Replacements in a minibinder against a Bet v I/Major latex protein domain-containing protein

The target is a Bet v I/Major latex protein domain-containing protein from rosids, shown here as what may be a single domain: MGVFTKEAEVSTPLPPAKAFKAFAVDIENLMPKVAPQTVKSVEVLEGNGGPGTIRKITFAEGHGLSHAKHKVDVLDKDNLVYAYTVMESDFFNNKIEKISYDIKFVAAADGGSTVKVAATFYTAGDTEVTPDLMAQIKEASEKRALVMKAIESYVLANPDA

The starting minibinder is: MKLRLTAEEFRDLAESLARSGGGSKFAAYFVFYVLDDLSNPDEYTFYVDMDENSLRVRVERRR

Predicted starting complex, target first:
Amino acid sequence: MGVFTKEAEVSTPLPPAKAFKAFAVDIENLMPKVAPQTVKSVEVLEGNGGPGTIRKITFAEGHGLSHAKHKVDVLDKDNLVYAYTVMESDFFNNKIEKISYDIKFVAAADGGSTVKVAATFYTAGDTEVTPDLMAQIKEASEKRALVMKAIESYVLANPDA
Amino acid sequence: MKLRLTAEEFRDLAESLARSGGGSKFAAYFVFYVLDDLSNPDEYTFYVDMDENSLRVRVERRR
């Protein structure tokens, strides 16, 4: 078995268009700006922000991670869909081939958004599972959530951003 | 196979997968990862779609 998907929903007070702008369109500029203790820099290696864009994310020191490469797969303003693939990351270590994220922004009754996130892990062959690998997956998930919360807080405090 | 599970049943699935001699070891750990990522798993329903090569889990808050 080599394809593992978790689908979950997260609420935000940001309206859908603002959430899409913050968490998809502007994310590369916002990450190092609002969460420098987690994301040191983001470098565009190819593309102009749309599908096919490749970014190198350099993380701040801690827990062994140094960088990851992301490829934008979908940036659909009309349907508010953002999809990207983590093509490389230090913790993959021949065990994870890639991780795909598919994110959709849906209006919530309270004026905010429901953010529907699907994360899909593609594993290499008979992946040996170690406590270290599982700890690294958990840490990566926690860092992603922390960065997303920092972006949300920034946009709420800066409504013209 | 499509299942609609409580947190207890989802944890039982993880334990069953961990004991399996022929299943993916990552599948058991993935289920544990999904559970560990939630502070209150009992507040959720777990929709599981699995076959030989894939495991899909949708986590949905109960009302």
């Amino acid at each position: 078995m080599g394809v593992f998907t978790k689908e979950a929903e997260v609420s935000t007070p940001l309206p859908p268009a603002k959430a899409f702008k913050a968490f998809a369109v502007d994310i590369e500029n916002l990450m190092p700006k609002v969460a420098p203790q987690t994301v040191k820099s983001v470098e565009v290696l190819e593309g102009n922000g749309g599908p096919g864009t490749i970014r190198k994310i350099t993380f701040a020191e801690g827990h062994g991670l140094s960088h990851a490469k992301h490829k934008v797969d979908v940036l659909d303003k009309d349907n508010l869909v953002y999809a990207y693939t983590v093509m490389e990351s230090d913790f993959f270590n021949n065990k994870i081939e890639k991780i795909s994220y598919d994110i959709k922004f849906v209006a919530a009754a309270d004026g905010g958004s429901t953010v529907k996130v699907a994360a899909t892990f593609y594993t290499a062959g008979d992946t040996e599972v170690t406590p270290d690998l599982m700890a690294q997956i958990k840490e990566a998930s926690e860092k992603r959530a922390l960065v997303m919360k920092a972006i949300e807080s920034y946009v709420l405090a800066n409504p013209d951003a | 196979m499509k299942l609609r599970l409580t947190a207890e049943e989802f944890r039982d699935l993880a334990e069953s997968l961990a004991r399996s001699g022929g299943g993916s070891k990552f599948a058991a750990y993935f289920v544990f990862y999904v559970l560990d990522d939630l502070s209150n798993p009992d507040e959720y329903t777990f929709y599981v779609d699995m076959d030989e090569n894939s495991l899909r889990v949708r986590v949905e808050r109960r009302r």

All structures and outcomes here are a model's predictions, untested by experiment.

What happens when the binder takes threonine in place of Phe26 and isoleucine in place of Ser54? Phe26, on its second helix, rests against the target's Phe4, Ile96, Thr123, Val129 and Ile137, while Ser54, on its third strand, meets target Val3. By the model, the variant is less likely to bind, so the starting design remains the parent, the design on which the next trial builds. Thr26 keeps only Phe4 and Val129, and Ile54 hardly reaches Val3. Either loss could be responsible.

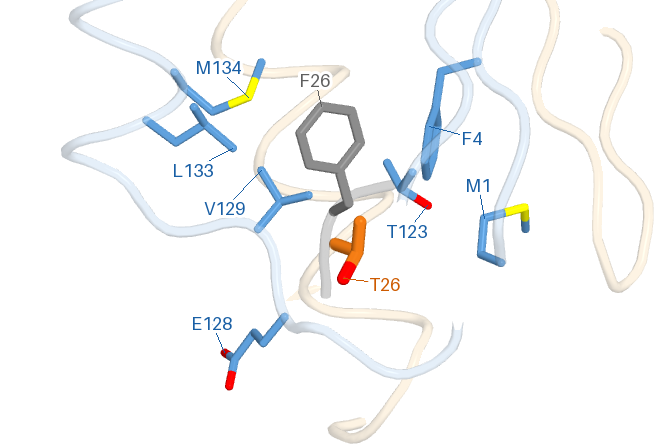
Threonine in place of Phe26, with the old side chain gray, the new one orange, and target residues including Phe4, Thr123 and Val129 blue. Only one of the repeated predictions is pictured each time, with dashes for its possible hydrogen bonds; the text counts only contacts that most of the models share.

How about methionine in place of Gly23, arginine in place of Lys25 and histidine in place of Tyr29, all on the second helix? Gly23 has no steady partner, Lys25 grazes target Val129, and Tyr29 lies against Val129 and Met134. The modelled chance of binding is about the same, and the parent stays. Met23 reaches target Phe4, but Arg25 and His29 simply repeat the old contacts.

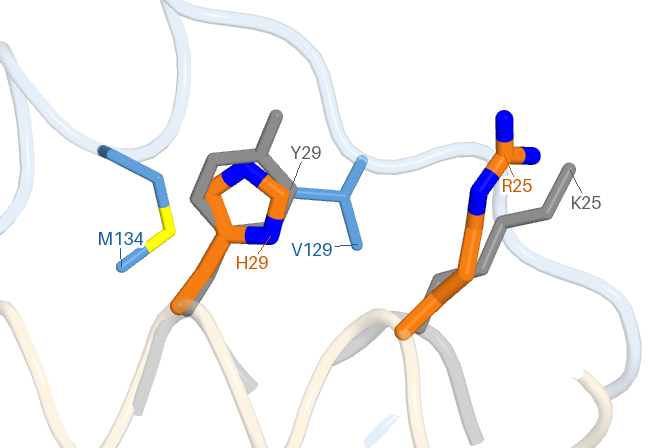
Histidine in place of Tyr29 and arginine in place of Lys25, beside target Val129 and Met134.

What follows from tyrosine in place of Phe30 and lysine in place of Glu52? Phe30 sits on the helix among the target's Phe4, Thr5, Lys6 and Phe121, and Glu52, in a loop, brushes Met1. This design is far less likely to bind, by the model. Tyr30 keeps most of that packing and hydrogen-bonds to the Lys6 backbone, Lys52 has no steady contact, and binder Phe26 loses Ile137. A hydroxyl may be awkward in this largely nonpolar site, though the trial does not isolate it.

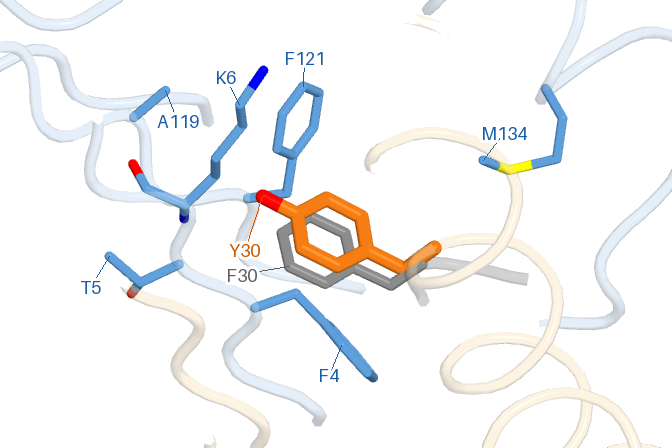
Tyrosine in place of Phe30, among target Phe4, Thr5, Lys6 and Phe121.

What if the helix carries methionine in place of Lys25, serine in place of Ala27 and aspartate in place of Tyr33? Lys25 skims target Val129 and Ala27 touches Phe4, while Tyr33 leans on Phe121, Ile137 and Ser141, hydrogen-bonding to that serine. The model makes binding far less likely. Met25 still skims Val129, Ser27 scarcely meets Phe4, and Asp33 only grazes Lys138. Trading a broad ring for a short, charged group beside nonpolar residues is probably the main cost.

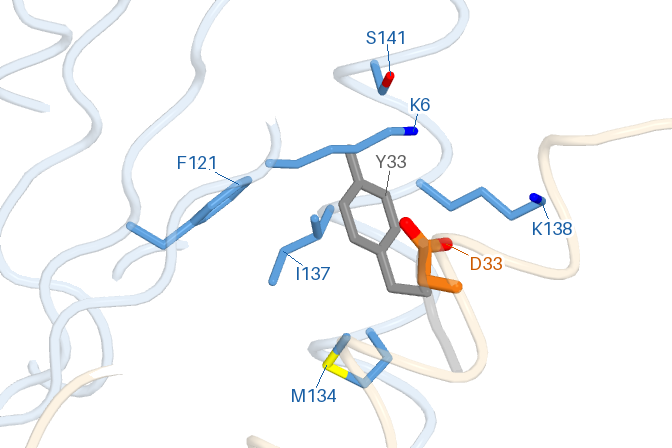
Aspartate in place of Tyr33, near target Phe121, Ile137, Lys138 and Ser141.

And serine in place of Phe26, together with histidine in place of Tyr29? Phe26 spans the target patch from Phe4 to Ile137, and Tyr29 covers Val129 and Met134. The pair is more likely to bind, by the model, and becomes the parent. Ser26 keeps Phe4 and Val129 and hydrogen-bonds to the Val129 backbone, while His29 lies along Val129, Thr130 and Pro131. Binder Phe30 and Tyr33 now reach Met134, and Tyr33 also meets Lys138. A small polar side chain may let the helix settle against this target loop, although the two replacements share the credit.

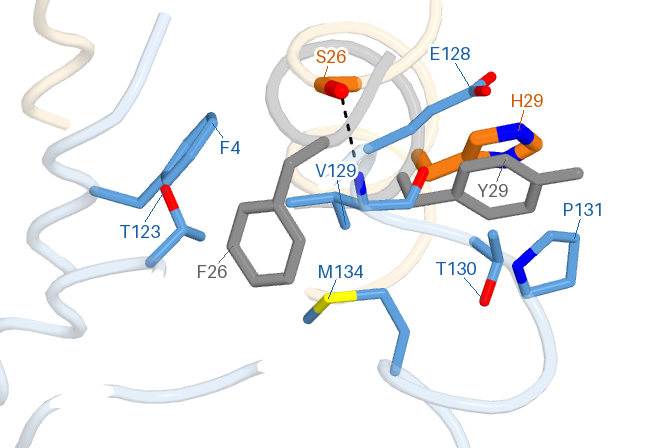
Serine in place of Phe26 and histidine in place of Tyr29, by target Phe4, Val129, Thr130 and Pro131.

On this parent, what comes of leucine in place of Phe10, methionine in place of Gly23 and arginine in place of Lys25? Phe10, on the first helix, has no steady target contact, and Gly23 and Lys25 only brush the target's Met1 and Val129, respectively. Binding becomes more likely in the model, and all three replacements are carried forward. Met23 rests on Phe4 and Arg25 forms a salt bridge with Glu128, though binder Met50 loses Met1 and Asn53 loses its backbone bond to Gly2. The same methionine and arginine brought no gain earlier, so their value may depend on Ser26, or on Leu10, which itself has no target partner.

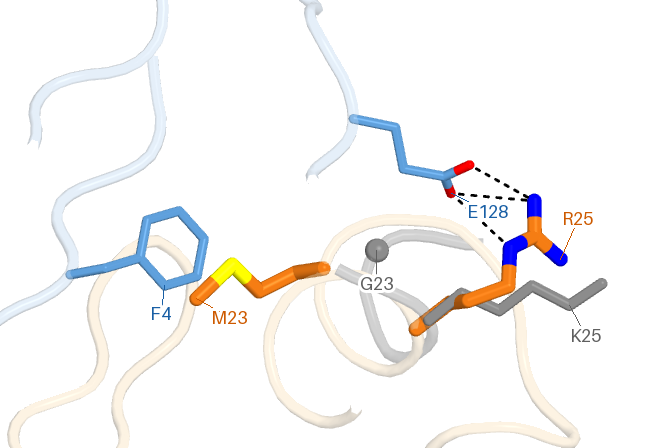
Arginine in place of Lys25 and methionine in place of Gly23, with target Glu128 and Phe4.

What do histidine in place of Arg25, leucine in place of Phe30 and leucine in place of Arg56 do? Arg25 pairs with target Glu128, and Phe30 fills the site between Phe4, Thr5, Lys6, Phe121 and Met134. Arg56, on the third strand, lies over Thr5 and forms a salt bridge with Glu7. The result is far less likely to bind, by the model. Both salt bridges vanish, and Leu30 holds only Phe4 and Met134. Lost charge pairing and a less filled site probably both matter.

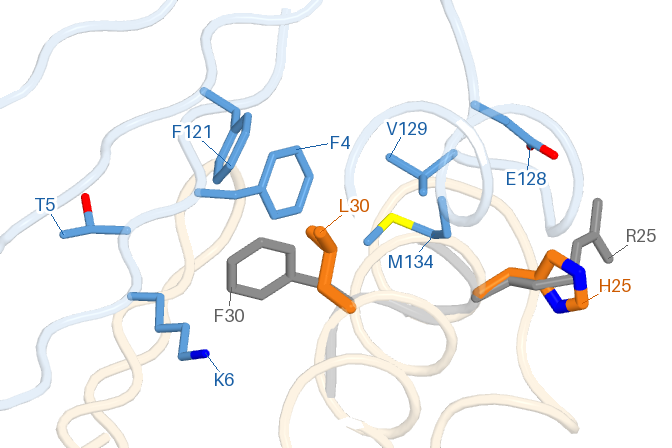
Leucine in place of Phe30 and histidine in place of Arg25, near target Phe4, Phe121, Glu128 and Met134.

What about arginine in place of Glu8, methionine in place of Ser20 and proline in place of Glu52? The first is on the binder's first helix, the others are in loops, and none steadily contacts the target. The model finds the variant about as likely to bind as the parent, which is kept. The new residues also stay clear of the target, which probably explains the tolerance.

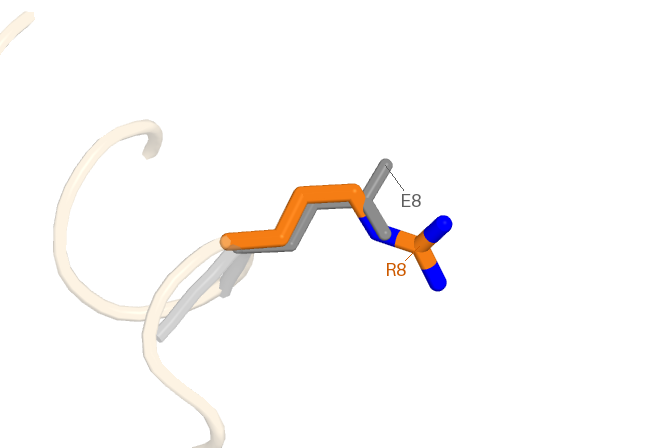
Arginine in place of Glu8, with no target residue close enough to draw.

How does the binder fare with tryptophan in place of His29, leucine in place of Asn53 and tyrosine in place of Val57? His29 lines the target's Val129 to Pro131. Asn53, in the loop before the third strand, makes a backbone hydrogen bond with target Val3, and Val57, within the strand, does so with Thr5 and Glu7. Its predicted chance of binding falls sharply. Trp29 keeps just Pro131, and although Tyr57 touches Lys6, the backbone bonds at 53 and 57 are gone. Side chains can evidently disturb backbone pairing, perhaps by shifting the strand.

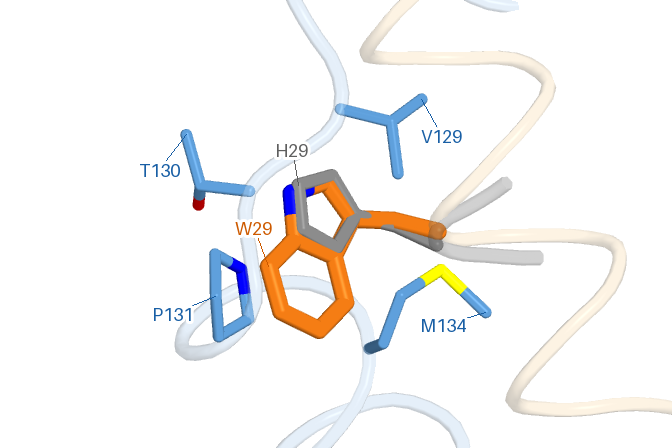
Tryptophan in place of His29, beside target Val129, Thr130, Pro131 and Met134.

Where do tryptophan in place of Ser26, leucine in place of His29 and tyrosine in place of Arg58 lead? Ser26 bonds to the target's Val129 backbone, His29 follows the same loop, and Arg58, on the strand, rests on Glu7. By the model, this binder is less likely to bind. Trp26 spreads over Phe4, Lys95, Ile96, Thr123, Val129 and Leu133 but lacks the hydrogen bond. Leu29 exchanges Thr130 and Pro131 for Met134, and Tyr58 stays on Glu7. Wider packing apparently fails to replace the close fit to the loop.

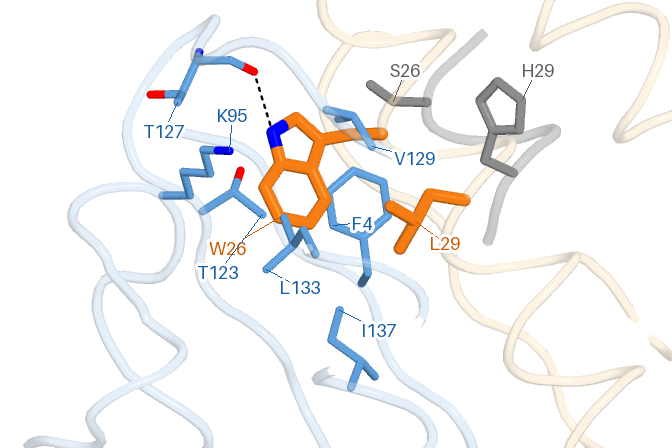
Tryptophan in place of Ser26 and leucine in place of His29, near target Phe4, Lys95, Thr123, Val129 and Leu133.

What is the effect of leucine in place of Arg25, histidine in place of Tyr33 and glutamine in place of Leu55? Arg25 pairs with target Glu128, and Tyr33 lies on Met134, Ile137 and Lys138. Leu55, on the strand, covers Phe4 and bonds through its backbone to Val3 and Thr5. The variant is much less likely to bind, by the model, which cannot place it reliably on the target. New contacts therefore cannot be read, but removing a charge pair while making two packing residues more polar is a plausible cause.

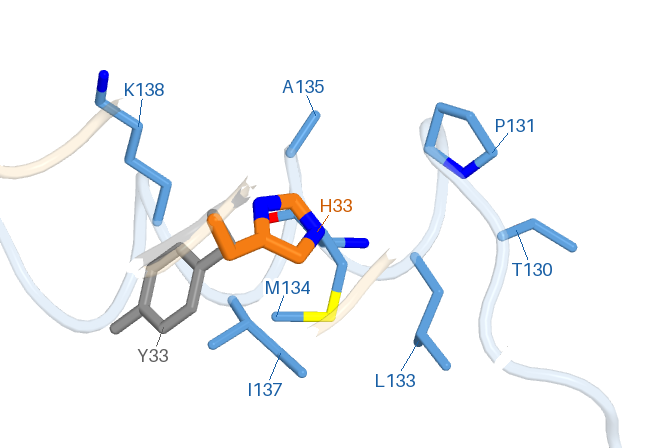
Histidine in place of Tyr33, with the variant laid onto the parent's pose near target Met134, Ile137 and Lys138.

What changes with phenylalanine in place of Ser26, histidine in place of Asn53 and phenylalanine in place of Leu55? Ser26 holds the target's Val129 backbone, while Asn53 and Leu55 pair with its first strand, Leu55 also touching Phe4. The model rates binding as less likely. His53 and Phe55 preserve those contacts. Phe26 adds Thr123 but has no hydrogen bond, and binder His29 slips off Thr130 and Pro131, suggesting that the ring displaces the helix from the loop.

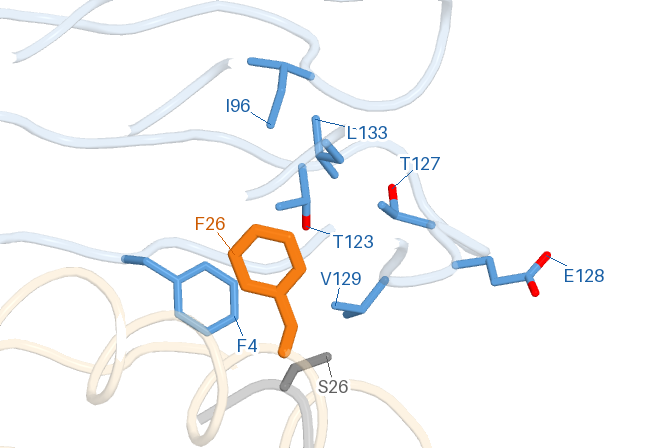
Phenylalanine in place of Ser26, near target Phe4, Thr123 and Val129.

Next, what of proline in place of Ser24 and asparagine in place of Tyr47? Ser24 is near the start of the binder's second helix and Tyr47 is on its second strand, neither in steady contact with the target. The likelihood of binding is essentially unchanged in the model, and the parent stands. Neither new residue finds a target partner, and proline is often tolerated in a helix's first turn.

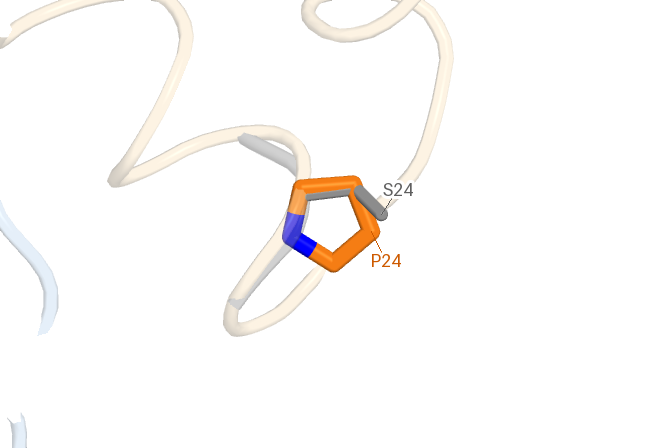
Proline in place of Ser24, with no target residue near enough to show.

What happens with lysine in place of Arg25, asparagine in place of Ser26 and tyrosine in place of His29? These helix residues together engage the target from Glu128 to Pro131. The design is less likely to bind, by the model. Asn26 keeps the hydrogen bond to Val129, but Lys25 misses Glu128 and Tyr29 lacks Thr130. That bond alone seems insufficient, and lysine, though equally charged, may lack arginine's reach.

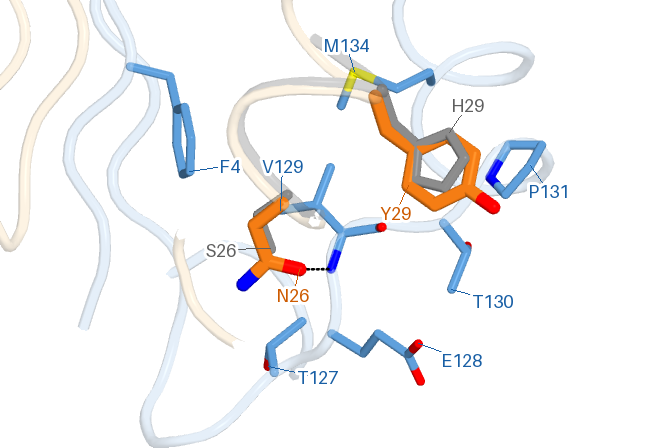
Asparagine in place of Ser26 and tyrosine in place of His29, along target Glu128, Val129, Thr130 and Pro131.

How do isoleucine in place of Phe30 and glutamate in place of Asp36 turn out? Phe30 occupies the site beside target Phe4 and Phe121, while Asp36, farther along the helix, just brushes Lys138. Predicted binding becomes less likely. Glu36 does no more than the aspartate did. Ile30 gains Val129 but gives up Thr5 and Lys6, as leucine did, so a flat ring probably fits this site better than a branched chain.

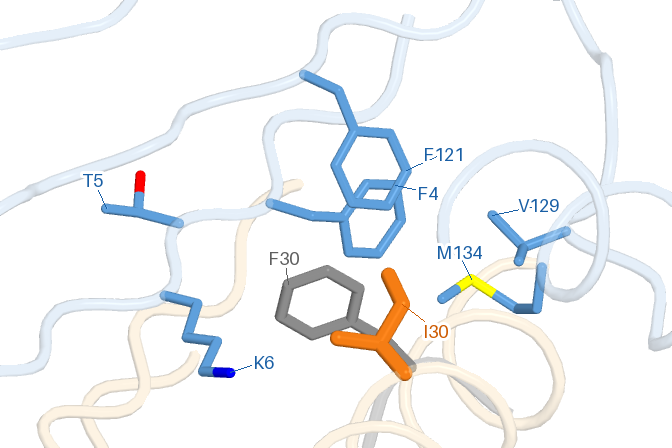
Isoleucine in place of Phe30, among target Phe4, Phe121, Val129 and Met134.

What results from phenylalanine in place of Ser26, glutamine in place of Asp37 and aspartate in place of Asn53? Ser26 bonds to the target's Val129 backbone, Asp37 on the helix forms a salt bridge with Lys6, and Asn53 pairs with Val3. By the model, binding is far less likely, and no dependable arrangement of the complex emerges. Phe26 did not prevent docking before, so neutralizing 37 or charging 53 probably adds to the damage.

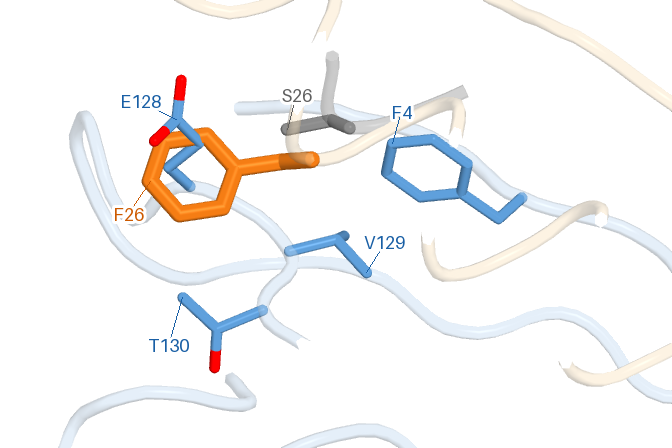
Phenylalanine in place of Ser26, with the variant overlaid on the parent's pose near target Phe4, Glu128, Val129 and Thr130.

And what about alanine in place of Ser26, phenylalanine in place of Val34 and phenylalanine in place of Asn53? Ser26 and Asn53 hydrogen-bond to the backbone of target Val129 and Val3, respectively, and Val34, on the helix, touches Lys6. This variant is less likely to bind, by the model. Phe53 keeps its bond, whereas Ala26 packs like serine without one. Phe34 reaches Thr5, Lys6 and Phe121 while binder Phe30 loses Thr5 and Lys6, so the rings may compete for space.

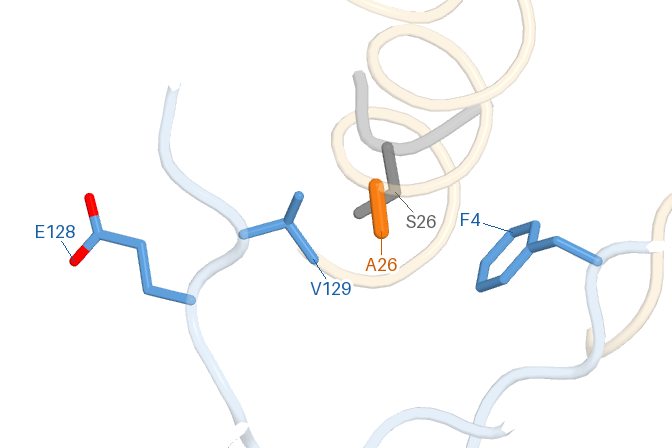
Alanine in place of Ser26, beside target Phe4, Glu128 and Val129.

The best design overall, predicted to be more likely to bind than the start and modelled with a confident interface, carries Leu10, Met23, Arg25, Ser26 and His29: MKLRLTAEELRDLAESLARSGGMSRSAAHFVFYVLDDLSNPDEYTFYVDMDENSLRVRVERRR

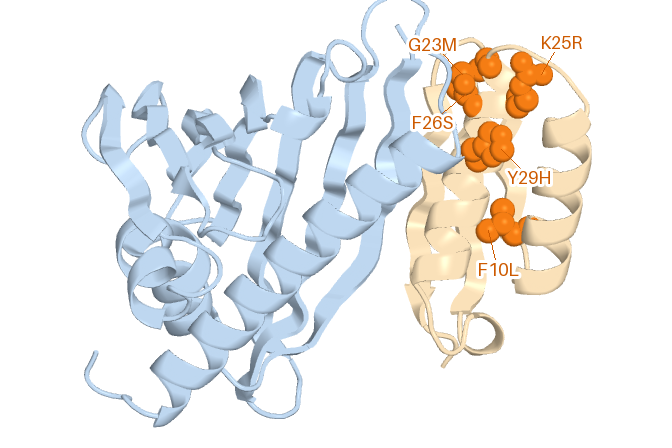
The whole final complex, with the target pale blue, the binder pale orange and the side chains that differ from the start as orange spheres.

So what does this target want? The predictions favor a binder strand, from Asn53 to Val59, whose backbone pairs with target Val3, Thr5 and Glu7, with nonpolar Leu55 over Phe4 and positive Arg56 beside Glu7. On the binder's helix, they favor phenylalanine at 30 near target Phe4 and Phe121, tyrosine at 33 against Met134 and Ile137, a compact residue at 34, and an acid at 37 for Lys6. For the target loop from Glu128 to Pro131, they favor arginine at 25, a small hydrogen-bonding serine at 26 and histidine at 29, with Met23 covering Phe4 nearby.

The predictions discourage large rings at 26, tyrosine or branched chains at 30, smaller polar residues at 33, and replacements that break the salt bridges or strand pairing. Because replacements always came in groups, each of these preferences is an inference.